The target is a DUF3320 domain-containing protein from Bradyrhizobium, possibly just one domain of it. Its site is a patch of helices and adjoining loops, which a 92-residue minibinder meets mainly with its strands and loops. All structures and binding effects here are computed, and none is measured.

Target sequence: MKAAPASVAQPDRDRFYDVGYRGTLRSMVDHVVETEGPIYFDVLVDRIARAHGCMRSGETVQKIVASSLGRNRFPTTNEGEREVIWPQDAAERSLSPYRGAGGRDHGGIPLPELAGLVGLLRSAGLEETEEIIRGMQEHFGLGRLAASTRERFEEAVAAAN

Starting binder: SLSIEEKIELLEERYEELKEYFDIVLDIEKDEDNVTIVFMIYNDNFPNGGLFEDFEDFGLHATVPKDNEEELEKVLREINRIFDRMDELLAQ

On the target, Tyr17, Val19 and Ile64 offer nonpolar surface, Thr60 and Ser67 offer hydroxyls, Asp18 and Glu59 are acidic, and Arg22, Arg26, Lys63 and Arg71 are basic. Mutations always belong to the binder, and each variant is compared with its parent, the best design so far.

What follows from L26F and V38K, when Leu26 makes a backbone hydrogen bond to target Lys63, and Val38 rests against target Tyr17 and Thr60? Predicted affinity falls sharply, and the starting design remains the parent. No reliable complex emerges. Burying a lysine's charge may be costly, though the larger phenylalanine could also be responsible.

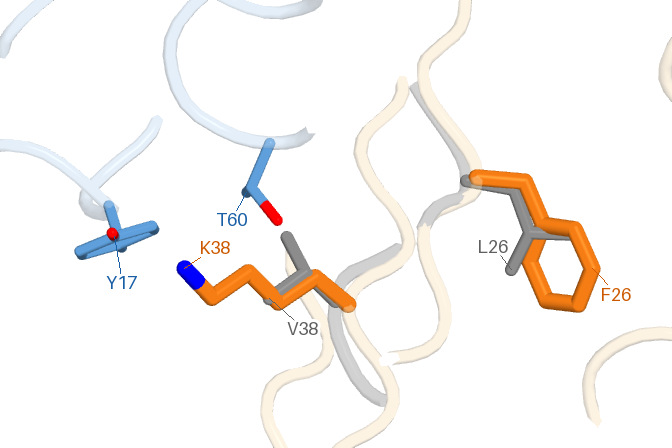
V38K and L26F are overlaid on the parent's pose near target Tyr17 and Thr60, with old side chains gray, new ones orange and target residues blue. Each close-up shows one of several predicted models, with close polar atoms joined by dashes; the text counts only contacts that most of the models share.

How about D27A with G59Q? Binder Asp27 hydrogen-bonds to target Thr60 and pairs with Lys63, but lies near the like charge of Glu59; binder Gly59 only grazes target Val19. The pair is predicted to strengthen binding and is carried forward. Ala27 sits against target Thr60, binder Glu29 gains hydrogen bonds to the nearby target backbone, and Gln59 hydrogen-bonds to target Asp18 and the Val19 backbone. Relief of repulsion and the added contacts may both contribute.

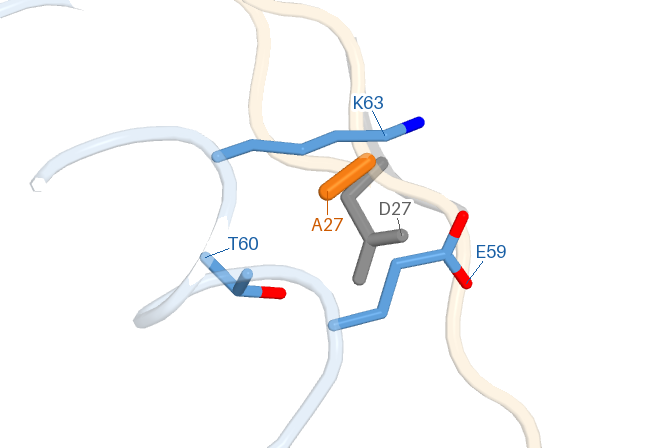
D27A is shown beside target Glu59, Thr60 and Lys63.

What if two acids are replaced, through D23N and E29R? Loop residue Asp23 bonds to target Arg22 and Ser67, while Glu29, in the first strand, accepts hydrogen bonds from target Thr60 and the Glu59 backbone. The variant is computed to be highly unfavorable. Its placement is uncertain, but arginine donates hydrogen bonds and probably cannot take over the glutamate's role.

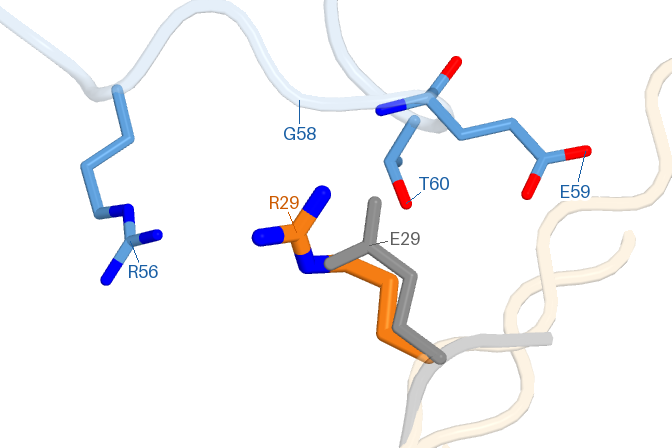
E29R is overlaid on the parent's pose near target Arg56, Gly58, Glu59 and Thr60.

Where do A27Y and Y42N lead, given that Ala27 touches target Thr60 and loop residue Tyr42 covers target Val19 and Arg22? They are predicted to weaken binding greatly. With no dependable pose, we can only suspect crowding at 27 or lost packing at 42.

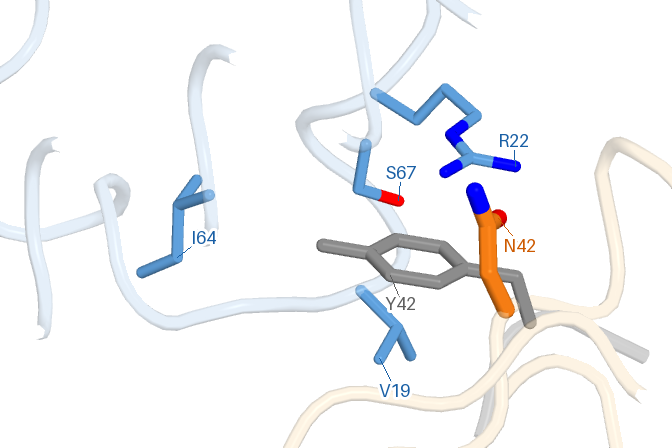
Y42N is overlaid on the parent's pose near target Val19, Arg22, Ile64 and Ser67.

What would you expect of E20A with I28L? Glu20, in the first helix, forms a salt bridge with target Arg71, and Ile28 scarcely reaches target Glu59. The combination is predicted to be neutral, so the parent stays. The bridge disappears while binder Lys19 gains a backbone hydrogen bond to target Arg71, suggesting that the bridge is dispensable or compensated for.

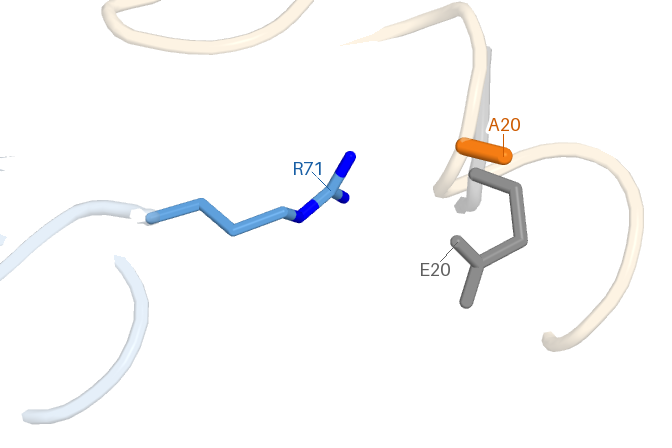
E20A is shown beside target Arg71.

Suppose E20D shortens that partner of target Arg71, while A27D restores aspartate where alanine meets target Thr60: what then? Predicted affinity falls. Asp20 keeps the bridge, and Asp27 regains its bonds to target Thr60 and Lys63. However, it again lies near target Glu59, and binder Glu29 loses its bonds to the target backbone. An acid at 27 may cost more than it earns, although E20D could share the blame.

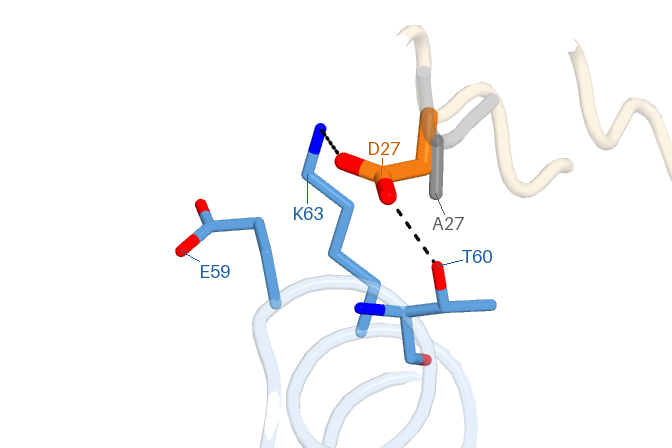
A27D is shown with target Glu59, Thr60 and Lys63.

How does the third strand take F58K and Q59E, where Phe58 brushes target Val19 and Gln59 bonds to target Asp18 and Val19? Predicted binding is essentially unchanged, and neither is kept. Lys58 remains peripheral. The new glutamate faces the like charge of target Asp18 but preserves the packing and the bond to the Val19 backbone, which perhaps matter more.

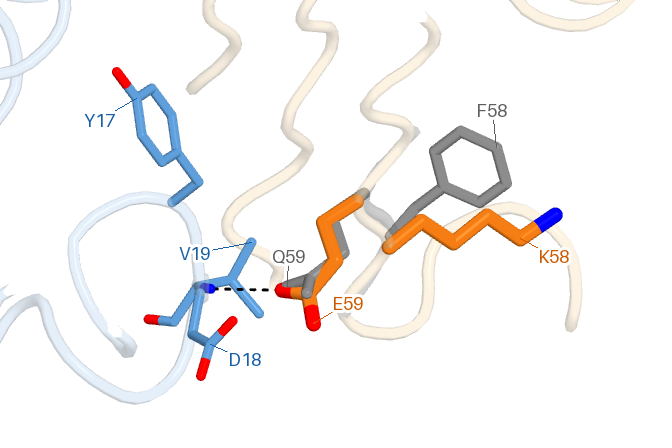
Q59E and F58K appear with target Tyr17, Asp18 and Val19.

What about E53D in a loop and D87E in the second helix, at positions without lasting target contact? The computed effect is neutral, and the parent stands. Neither replacement engages the target or alters charge, which probably explains the result.

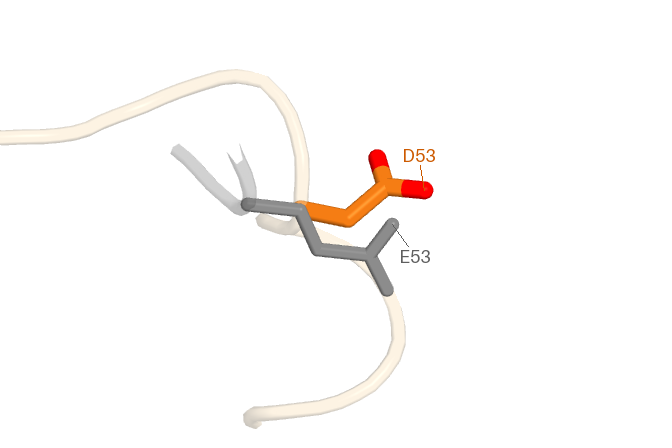
E53D is shown with no target residue near enough to draw.

What do M40Q and Y42L do? Met40, in the second strand, lies against target Tyr17, Val19 and Ile64, and Tyr42 against target Val19 and Arg22. Together they are predicted to be strongly deleterious. Leu42 keeps the same partners, and Gln40 hydrogen-bonds to target Arg22 and the Tyr17 backbone but leaves Ile64. Binder Asp23 and Asp44 both lose their bridges to target Arg22. New hydrogen bonds apparently do not repay the lost nonpolar packing and ion pairs.

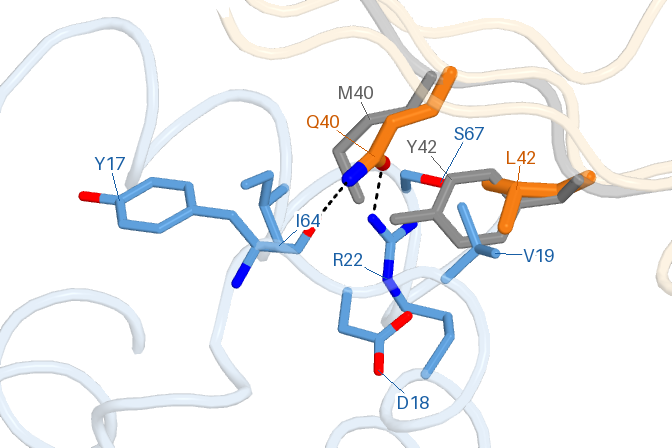
M40Q and Y42L appear among target Tyr17, Asp18, Val19, Arg22, Ile64 and Ser67.

And Y15D with E29K, where Tyr15 skims target Lys63 and Glu29 bonds to target Glu59 and Thr60? Predicted affinity drops steeply, with no trustworthy arrangement of the complex. Lysine, like arginine, cannot accept the glutamate's hydrogen bonds. That suggests a common cause, though neither mutation at 29 is tested alone.

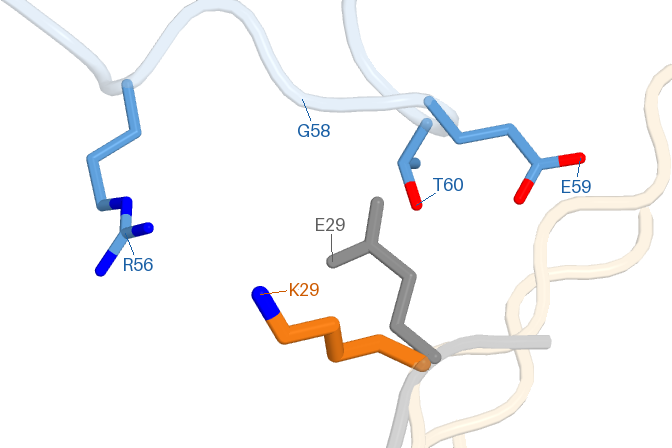
E29K is overlaid on the parent's pose near target Arg56, Gly58, Glu59 and Thr60.

What if Y15F alters that same marginal tyrosine, while D44E lengthens a loop acid paired with target Arg22? This is predicted to leave binding about the same, and is not retained. Phe15 makes no steady contact, and Glu44 reaches both target Arg22 and Arg26. Binder Asp23 loses its bond to target Ser67, possibly offsetting the gain.

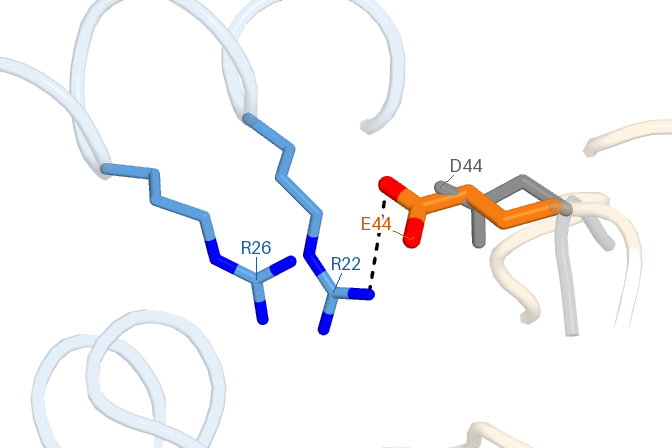
D44E is shown with target Arg22 and Arg26.

How do V25W and Q59D fare, with Val25 leaning on target Lys63 and Gln59 engaging target Asp18 and Val19? They are computed to be very unfavorable, and no convincing pose results. Tryptophan may be too large beside the target helix, or aspartate may bring repulsion from target Asp18 without glutamate's reach to the backbone.

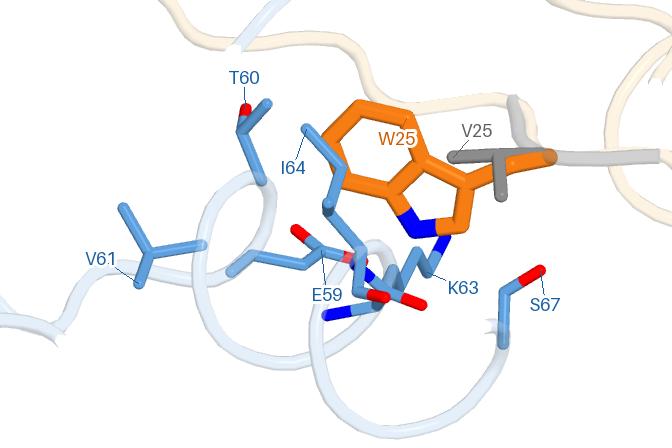
V25W is overlaid on the parent's pose near target Glu59, Thr60, Val61, Lys63, Ile64 and Ser67.

What comes of V38T and H61R, where Val38 contacts target Thr60 and His61, in the third strand, contacts target Tyr17? Predicted affinity rises, and this variant becomes the parent. Both residues keep their partners, while binder Val25 gains contact with target Ile64. The contacts offer little explanation, though threonine may suit a polar neighbor and arginine can lie along an aromatic ring.

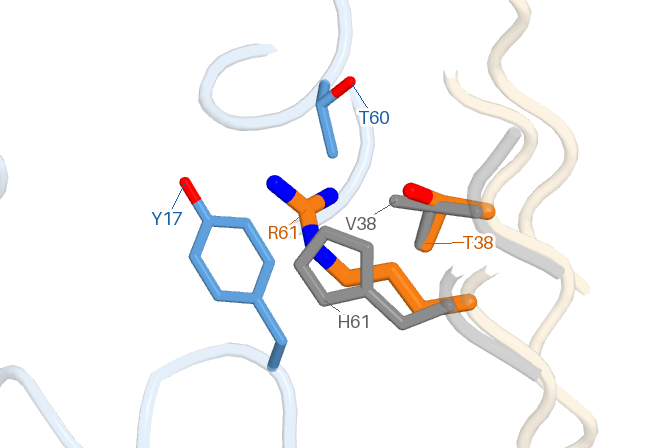
H61R and V38T are shown with target Tyr17 and Thr60.

What happens with D23H and M40L? Asp23 bonds to target Arg22 and Ser67, and Met40 now touches target Tyr17, Asp18, Val19 and Ile64. The pair is predicted to be beneficial, and both are kept. His23 gives up the salt bridge but bonds to the side chain and backbone of target Ser67, while Leu40 holds target Val19 and Ile64. Binder Asp44 gains a bridge to target Arg26, and binder Phe46 settles against target Arg26 and Ser68. The loop may be better seated, though neither mutation can be credited separately.

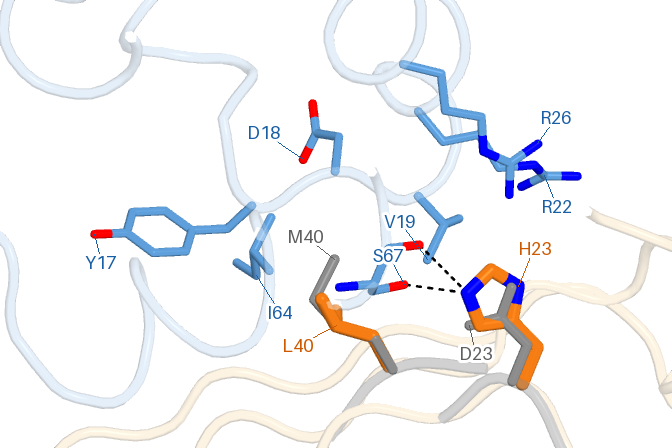
M40L and D23H appear among target Tyr17, Asp18, Val19, Arg22, Arg26, Ile64 and Ser67.

Which way do E20W and I41R go, when Glu20 pairs with target Arg71 and Ile41 hardly meets target Val19? They are predicted to weaken binding severely. Trp20 lies against target Arg71, and Arg41 remains marginal to the interface. Binder Asp44 loses its bridge to target Arg26, and binder Phe46 trades target Ser68 for Gly70. Since the variant with Ala20 tolerates losing the Arg71 bridge, tryptophan's bulk or a charge disturbing the binder's fold at 41 seems the likelier cause.

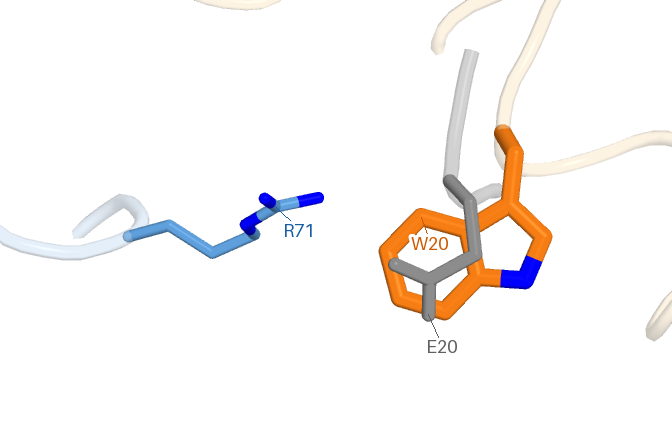
E20W is shown beside target Arg71.

What of E20D with R61Q, changing the glutamate that meets target Arg71 and the arginine that rests on target Tyr17? Predicted affinity falls, and the parent stays. Asp20 retains the bridge, whereas Gln61 nearly loses the tyrosine. Lost packing is a plausible reason, but both variants containing E20D fare worse, so the shorter acid may contribute.

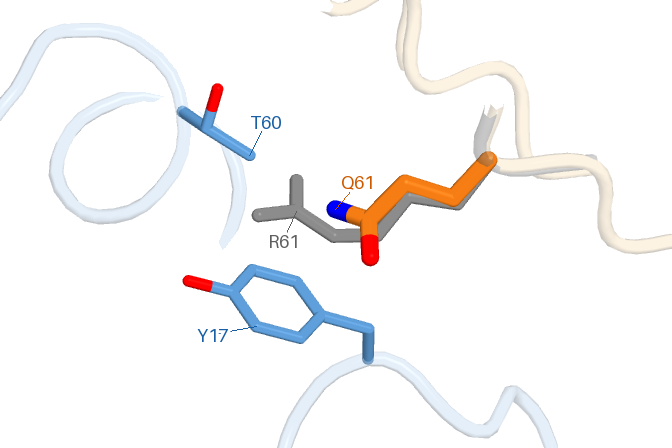
R61Q is shown with target Tyr17 and Thr60.

The best design carries D23H, D27A, V38T, M40L, G59Q and H61R. It is predicted to bind far better than the start, with a confidently modelled interface.

Final binder: SLSIEEKIELLEERYEELKEYFHIVLAIEKDEDNVTITFLIYNDNFPNGGLFEDFEDFQLRATVPKDNEEELEKVLREINRIFDRMDELLAQ

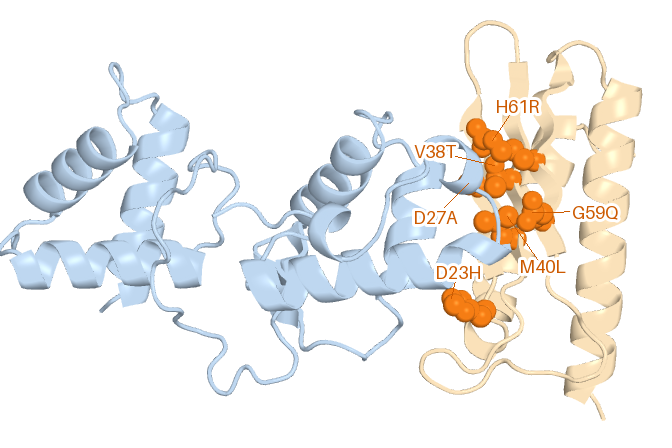
The final complex has the target in pale blue, the binder in pale orange and side chains that differ from the start as orange spheres.

What, then, does this target want? At the center, the predictions favor nonpolar packing: binder Leu40 on target Val19 and Ile64, and binder Tyr42 on target Val19 and Arg22. Along the target helix bearing Thr60 and Lys63, they favor the binder's compact Val25, Ala27 and Thr38, a backbone hydrogen bond from Leu26, and an acceptor such as glutamate at 29. Around these, they favor His23 bonding to target Ser67, an acid at 44 for target Arg22 and Arg26, Phe46 against target Arg26 and Ser68, a long polar residue at 59 reaching the target Val19 backbone, and Arg61 on target Tyr17.

Because the mutations come in pairs, the warnings are inferences. The predictions argue against bulky aromatics at binder positions 25 and 27, an acid at 27 beside target Glu59, positive charge at 29, 38 or 41, and polar amides in place of the packing residues at 40, 42 and 61.